Client: My target is an HTH gntR-type domain-containing protein from a Deltaproteobacteria bacterium. The site mixes positively charged arginines with exposed aromatic rings. How does a small helical binder satisfy both?

Consultant: It has to balance polar partners for the charges against nonpolar cover for the rings. All structures and outcomes here are computed, so experiments might show something different.

Client: The target sequence is: MERISLSEWVYFRLKKAIEGGAIKPGTRLMEVHLARKLGVSRTPVREALLRLVSEGCVKWVPFRGFYVRGEKDGGPLGPQGPARRSP

The starting 94-residue minibinder is: SDEAELERLIAQLSAESRRAVREFVSRVFRAEGAGGDSEEARDEIADLRGDFRTWIRREAPPQDQRRLRRIARLFARMRGLSPGQRRRLLELLQ

Predicted complex (target, then binder):
């Protein structure tokens, strides 16, 4: 039997919320706030956020924060799909 | 002392690493000034410390990583710096 980690659980929750529109493009994702809301520590939240960054769903700006990518940033809801950019 | 060790480590950083440490420290000091010991300030500082550790691991120049990890540990022990200590630290990080 395979078990998912807390970071995988957080990742799926956030990805579902982003793709489903519950978390809007441009939203700042605060690690501490999400940890409190989901009842987990900050570590699995940061791991999940960084995974979403690697997939192009979230943008990380060191010392500024994590943000859901918008259509202008070429995010997952962009005109030509994830990670694509139009002029 | 921790301050003397910090000075020595900072002096040996590349310019890129010094700029990143300055950005981190400036934002921590700004958060402390705006909220003092409030829960909001503590939350923001915790996020900044997480960012600093992540930056060290993922983006910092390889030659600086050992020094940056030591700096991060010293910062974790340092609390309540005086205004003079803050100015001195920012000057070292110019």
């Amino acid at each position: 039997m395979e078990r998912i980690s807390l970071s995988e659980w957080v990742y799926f929750r956030l990805k579902k919320a982003i793709e489903g529109g519950a978390i809007k493009p441009g939203t700042r994702l605060m690690e501490v706030h999400l940890a409190r809301k989901l009842g987990v520590s900050r570590t699995p939240v940061r791991e999940a956020l960084l995974r979403l960054v690697s997939e192009g769903c979230v943008k990380w700006v060191p010392f500024r924060g994590f943000y859901v990518r918008g259509e202008k940033d070429g995010g997952p809801l962009g005109p030509q799909g994830p990670a694509r950019r139009s002029p | 002392s921790d301050e003397a060790e910090l000075e020595r480590l900072i002096a040996q950083l590349s310019a890129e690493s010094r700029r990143a440490v300055r950005e981190f420290v400036s934002r921590v000091f700004r958060a402390e000034g705006a909220g003092g010991d409030s829960e909001e300030a503590r939350d923001e500082i915790a996020d900044l410390r997480g960012d600093f550790r992540t930056w060290i691991r993922r983006e910092a120049p390889p030659q600086d990583q050992r020094r940056l990890r030591r700096i991060a540990r010293l910062f974790a022990r340092m609390r309540g710096l005086s205004p003079g200590q803050r100015r001195r630290l920012l000057e070292l990080l110019q």

Consultant: Its second and third helices form the interface, around a target loop bearing Phe63. This design is our first incumbent, the best so far, on which substitutions are made and against which they are judged.

Client: Can R27L/R58Q be regarded as beneficial for engaging the target?

Consultant: No, it is predicted to be very detrimental, with no reliable pose. Binder Arg27, in helix two, lay against target Phe63 and Arg64 and hydrogen-bonded to the Phe63 backbone, which leucine's side chain cannot do. Binder Arg58 only grazed target Leu50, so Arg27 is the likelier loss.

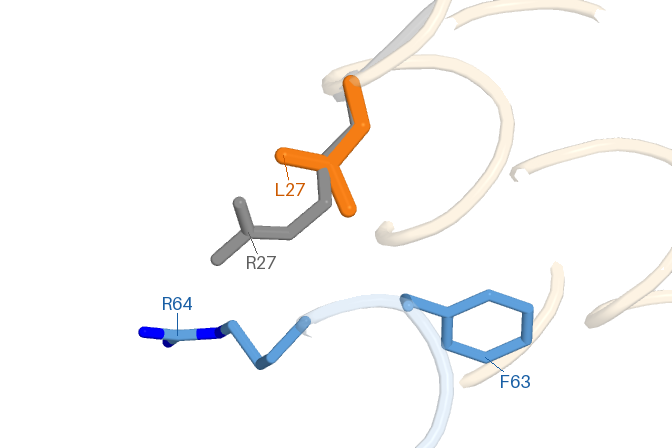
R27L overlaid on the earlier pose by target Phe63 and Arg64, with the old side chain gray, the new orange and target residues blue. Throughout, dashed lines are the polar contacts of just the one model drawn; only those that persist from model to model count as bonds in the text.

Client: How would you sort T54I: stronger binder, weaker binder or no change?

Consultant: No change is predicted, so the incumbent stays. In helix three, binder Thr54 hydrogen-bonds to target Arg46 and touches Leu50 and Trp60. Isoleucine trades that bond for wider packing, reaching target Phe66. Backbone bonds to Arg46 also go, perhaps offset by new polar contacts from binder Asp43 and Asp47.

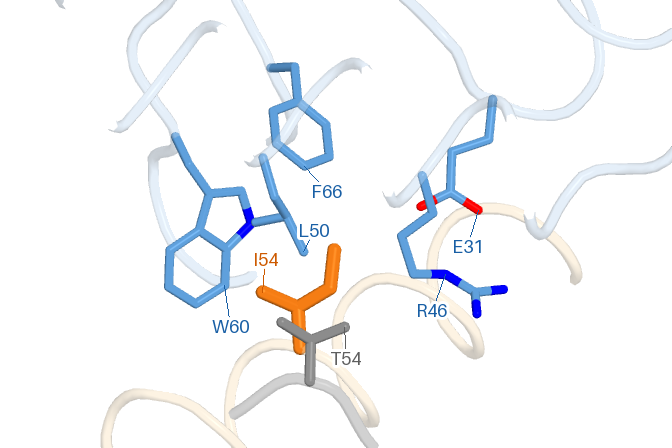
T54I with target Arg46, Leu50, Trp60 and Phe66.

Client: Does E39D/D51G leave affinity intact?

Consultant: No, predicted affinity drops sharply, and the pose becomes uncertain. Binder Asp51, midway along helix three, formed a salt bridge with target Arg46 and hydrogen bonds to Trp60 and the Phe63 backbone. Glycine has no side chain to do this. Binder Glu39 merely brushed target Arg36.

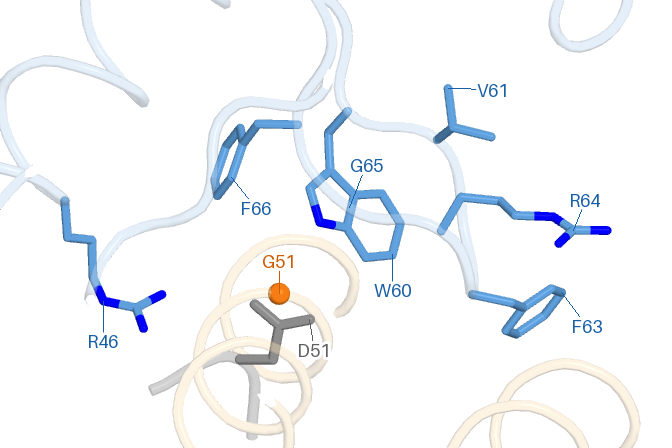
D51G with target Arg46, Trp60 and Phe63.

Client: Is E23D/D51S beneficial?

Consultant: No, it is modelled as severely detrimental, without a dependable pose. Serine is probably too short, and lacks the charge, to replace binder Asp51. Shortening binder Glu23 also risks its salt bridge to target Arg64.

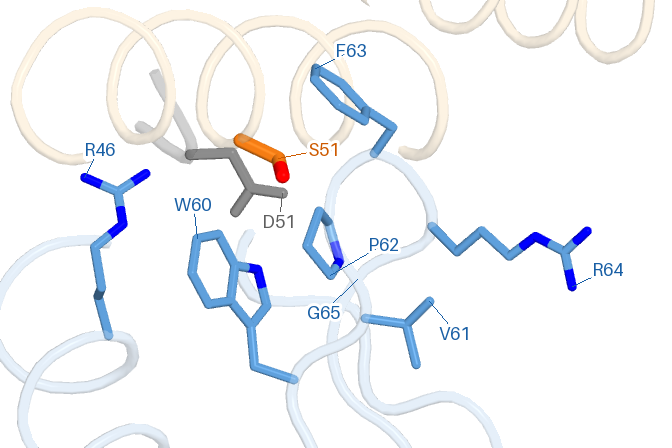
D51S with target Arg46, Trp60 and Phe63.

Client: Where does D47E/L48E/D51N fall: stronger, weaker or unchanged?

Consultant: Weaker, by prediction. Binder Asn51 resembles aspartate in shape but loses the salt bridge and hydrogen bonds. Binder Glu48 barely reaches target Phe63, which leucine covered. Binder Glu47 gains a backbone partner in target Glu31, apparently too little compensation.

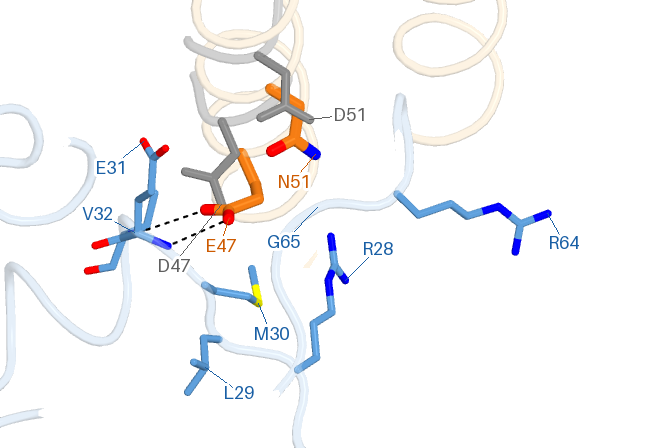
D47E and D51N with target Met30, Glu31, Val32 and Arg64.

Client: Is affinity preserved with F52L?

Consultant: Predicted affinity actually increases, making this the incumbent. Binder residue 52 rests against target Phe63 either way, while binder Asp47 gains a hydrogen bond to the target's Glu31 backbone. The smaller leucine may let the helix settle better, though the contacts do not establish that.

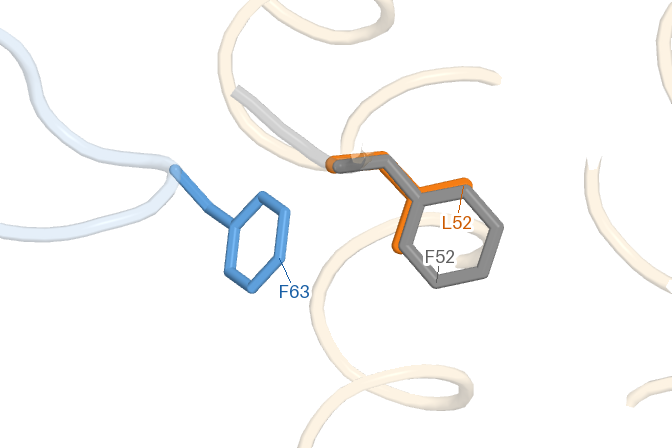
F52L with target Phe63.

Client: Does D47T/E59R help engagement?

Consultant: Yes, it is predicted to help, and both substitutions carry forward. Binder Thr47 gives up aspartate's bonds to the target backbone but removes a negative charge beside target Glu31. Binder Arg59 lies against target Trp60, which glutamate scarcely reached, and arginine stacks well on aromatic rings. Either could explain the gain.

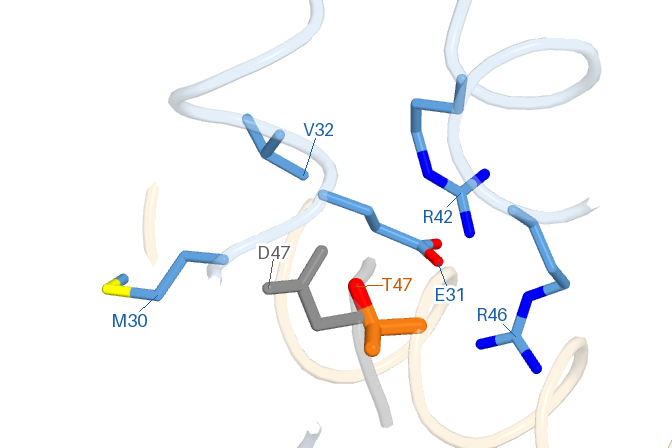
D47T with target Glu31, Val32 and Arg46.

Client: Which bin takes E23D/A46D?

Consultant: No predicted change, so it is not kept. Binder Asp23 still touches target Phe63 but loses the Arg64 salt bridge. Binder Asp46, like alanine, only skims target Arg42. That bridge looks dispensable, which points toward Asp51 as the costly loss in E23D/D51S.

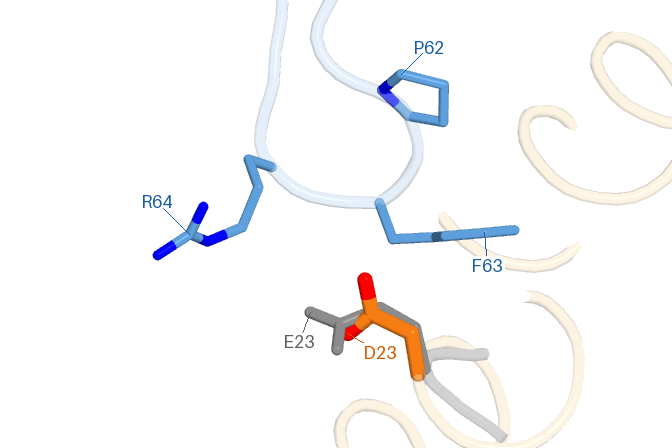
E23D with target Phe63 and Arg64.

Client: Does affinity survive F24L/L48F/D51V?

Consultant: No, predicted affinity falls steeply, and no trustworthy pose emerges. Valine cannot make binder Asp51's polar bonds. Binder Phe24 and Leu48 both flanked target Phe63, so swapping their shapes may also spoil its pocket.

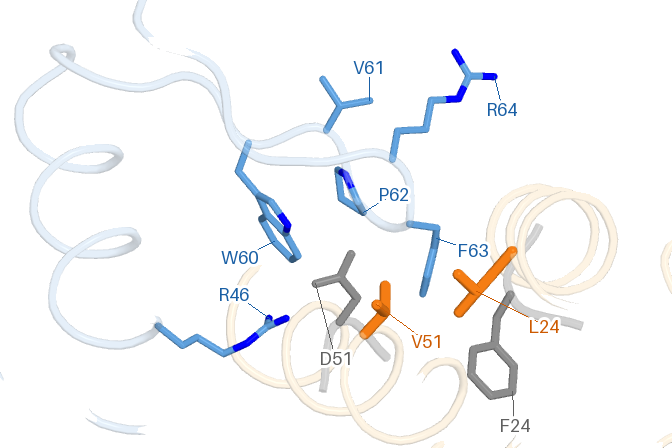
D51V and F24L overlaid on the earlier pose by target Arg46, Trp60 and Phe63.

Client: Would you call A20S/R27S/R59F beneficial?

Consultant: No, it is predicted to be detrimental. Binder Ser27 keeps the bond to the target's Phe63 backbone but loses arginine's packing against Phe63 and Arg64, suggesting that length matters. Binder Phe59 still meets target Trp60, and position 20 remains peripheral.

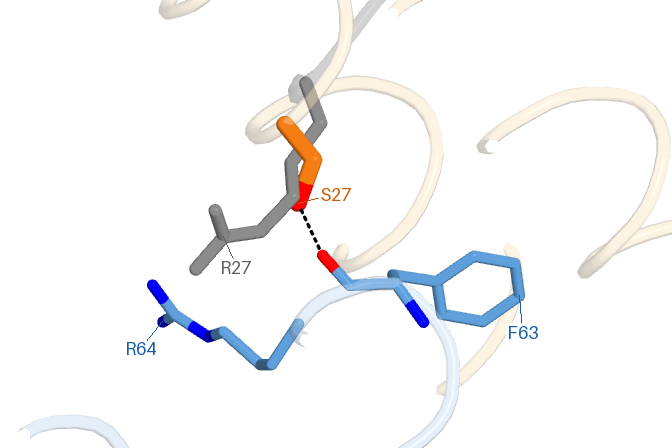
R27S with target Phe63 and Arg64.

Client: Is E39R/L48R/R59Y stronger, weaker or the same?

Consultant: Much weaker, the predictions say. Binder Glu39 pairs with target Arg36 in the incumbent, and reversing its charge removes that bridge. Binder Arg48 still contacts target Phe63 but brings positive charge near target Arg28. Binder Tyr59 stays on target Trp60, so the charge changes are the likelier causes.

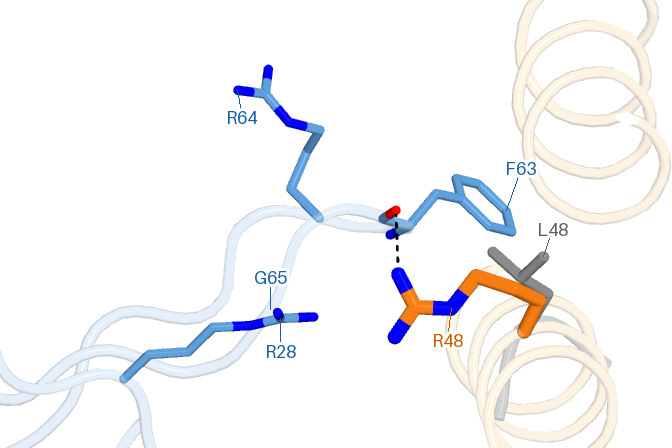
L48R with target Arg28 and Phe63.

Client: Does R27Q/D43S/R58N leave affinity intact?

Consultant: No, computed affinity drops heavily, with no convincing pose. The substitutions remove binder Arg27 from the target's Phe63 loop, Asp43 from its salt bridge with target Arg36, and Arg58 from target Leu50. The shorter, neutral replacements may all contribute.

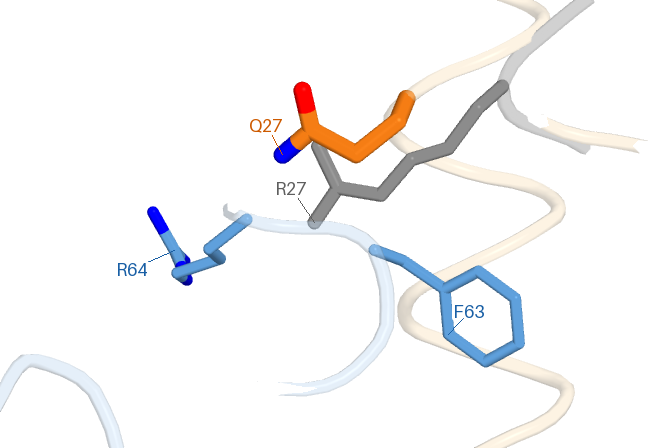
R27Q with target Phe63 and Arg64.

Client: Can G50H be considered beneficial?

Consultant: No, it is modelled as detrimental. Binder Gly50 offers target Arg46 a backbone hydrogen bond. Histidine keeps it and adds bonds to target Glu31 and Arg46, yet binder Thr47 loses its backbone bond to Arg46. The ring may crowd this spot, but the contacts alone do not explain the decline.

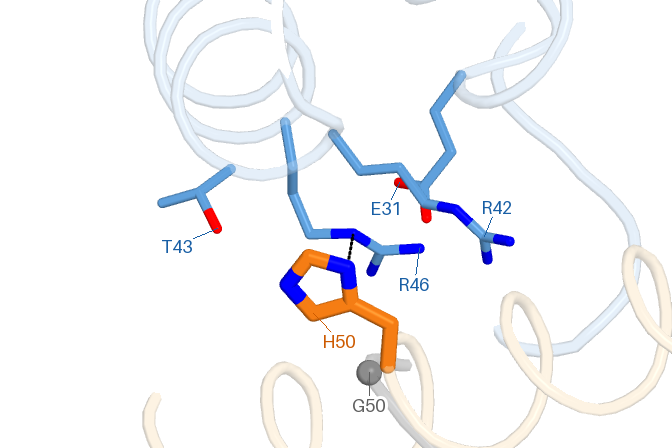
G50H with target Glu31 and Arg46.

Client: How does D43Y/T47W/G50D sort?

Consultant: As a weaker binder, by prediction. Binder Tyr43 forfeits the bridge to target Arg36. Binder Asp50 pairs with target Arg42 but sits near negative Glu31. Binder Trp47 spreads across target Glu31 and the Phe63 loop, yet positions 47 and 50 both lose their backbone bonds to target Arg46.

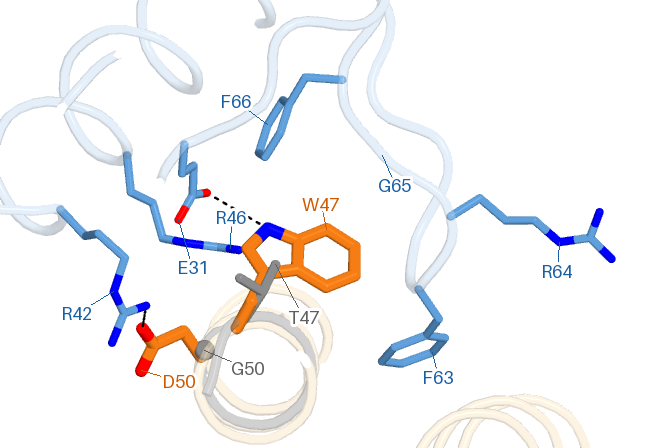
T47W and G50D with target Glu31, Arg42, Arg46 and Phe63.

Client: Does T54I, on the present incumbent, preserve affinity?

Consultant: No, predicted affinity now drops greatly. Target Arg46 again loses hydrogen bonds from the binder's Thr54 hydroxyl and the backbone at 47 and 50. This time neither Phe66 packing nor new polar contacts appear, which may explain why a previously neutral substitution is costly.

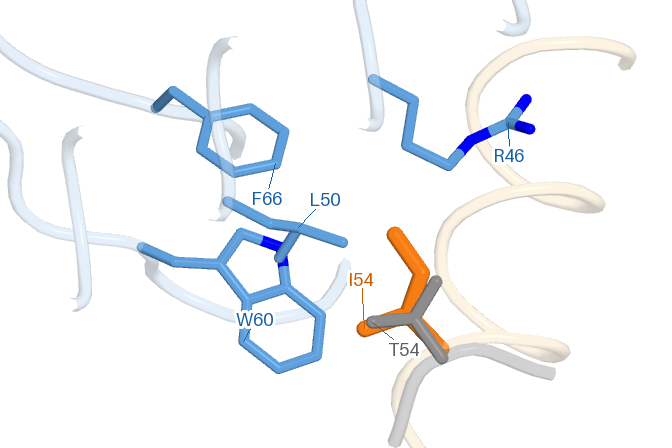
T54I with target Arg46, Leu50, Trp60 and Phe66.

Client: Is A20R/L52I/W55F good for engagement?

Consultant: No, it is expected to be highly detrimental, and the pose is unresolved. Binder Leu52 and Trp55 covered target Phe63 and Pro62, respectively. Isoleucine's branching and phenylalanine's smaller ring may fit poorly, while binder Arg20 adds bulk and charge nearby.

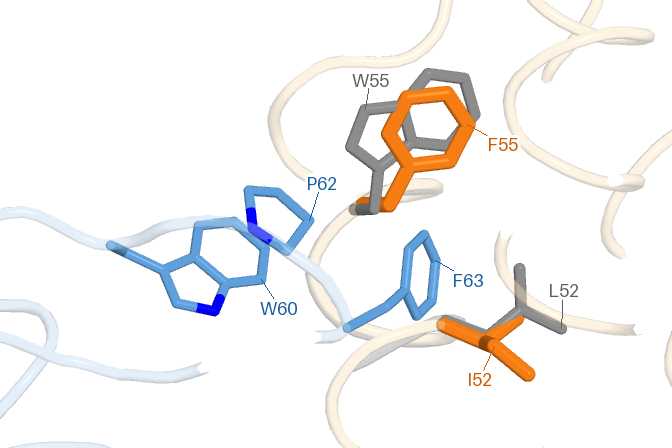
W55F and L52I overlaid on the earlier pose by target Pro62 and Phe63.

Client: In which bin is D51Q/T54R/R59Y?

Consultant: A far weaker predicted binder, lacking a credible pose. Binder Asp51 and Thr54 both held target Arg46. Glutamine removes the negative charge, and arginine would plausibly repel it. What binder Tyr59 does at target Trp60 cannot be separated out.

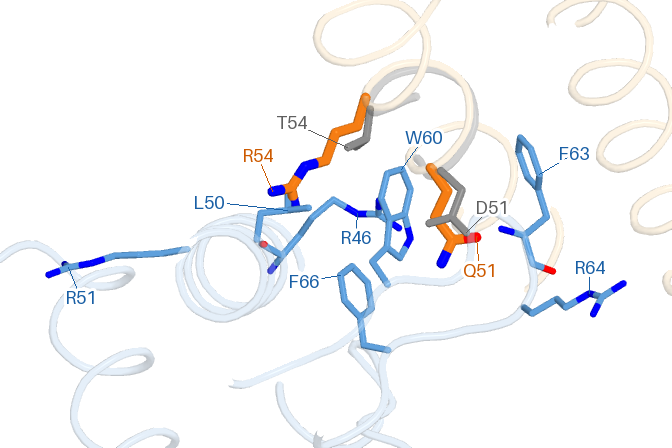
D51Q and T54R overlaid on the earlier pose by target Arg46, Leu50 and Trp60.

Client: Is affinity unchanged by A11R/A46E/G50A?

Consultant: No, predicted affinity rises, giving a new incumbent. Binder Glu46 packs against target Arg42, which alanine hardly reached. Binder Ala50 retains its backbone bond to target Arg46 and adds packing, although binder Thr47's bond to that arginine goes. Alanine also favors helices more than glycine does. Binder Arg11, in helix one, makes no lasting target contact. No substitution can be credited alone.

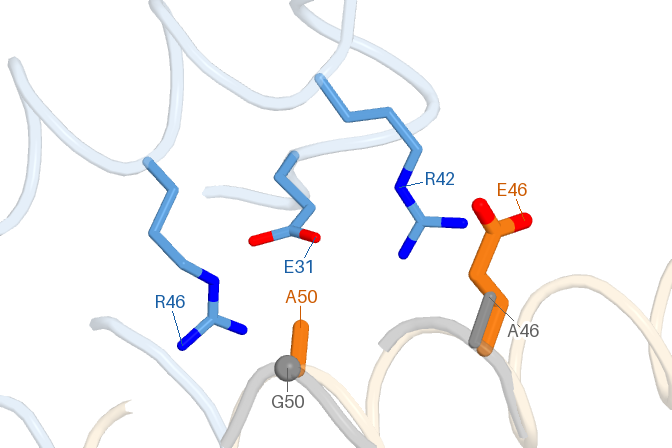
G50A and A46E with target Glu31, Arg42 and Arg46.

Client: Which design is best overall?

Consultant: That one, combining A11R/A46E/D47T/G50A/F52L/E59R. It has a confidently modelled interface and is predicted to bind far better than the start.

Its sequence is: SDEAELERLIRQLSAESRRAVREFVSRVFRAEGAGGDSEEARDEIETLRADLRTWIRRRAPPQDQRRLRRIARLFARMRGLSPGQRRRLLELLQ

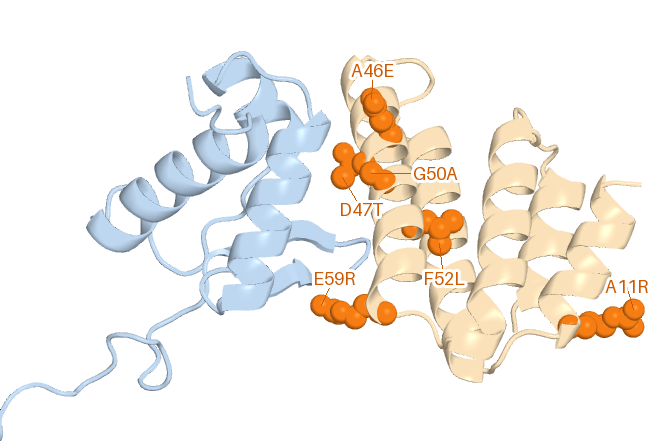
The final complex, with the target pale blue, the binder pale orange and side chains that differ from the start as orange spheres.

Client: What does this target want from a binder?

Consultant: The predictions favor surrounding target Phe63 with binder Phe24, Leu48, Leu52 and the long Arg27, with Trp55 covering target Pro62. For target Arg46, they favor a short acid at binder 51, a hydroxyl at 54 and a small residue at 50. Every design replacing Asp51 fares worse, though always alongside other substitutions.

At the edges, they favor binder Glu46 and neutral Thr47 near target Arg42, Arg59 against target Trp60, and acids at 39 and 43 near target Arg36, mostly on evidence from combined substitutions. They disfavor charge at binder 48, shortening Arg27, bulk at 50, and trading hydrogen bonds to target Arg46 for nonpolar contact.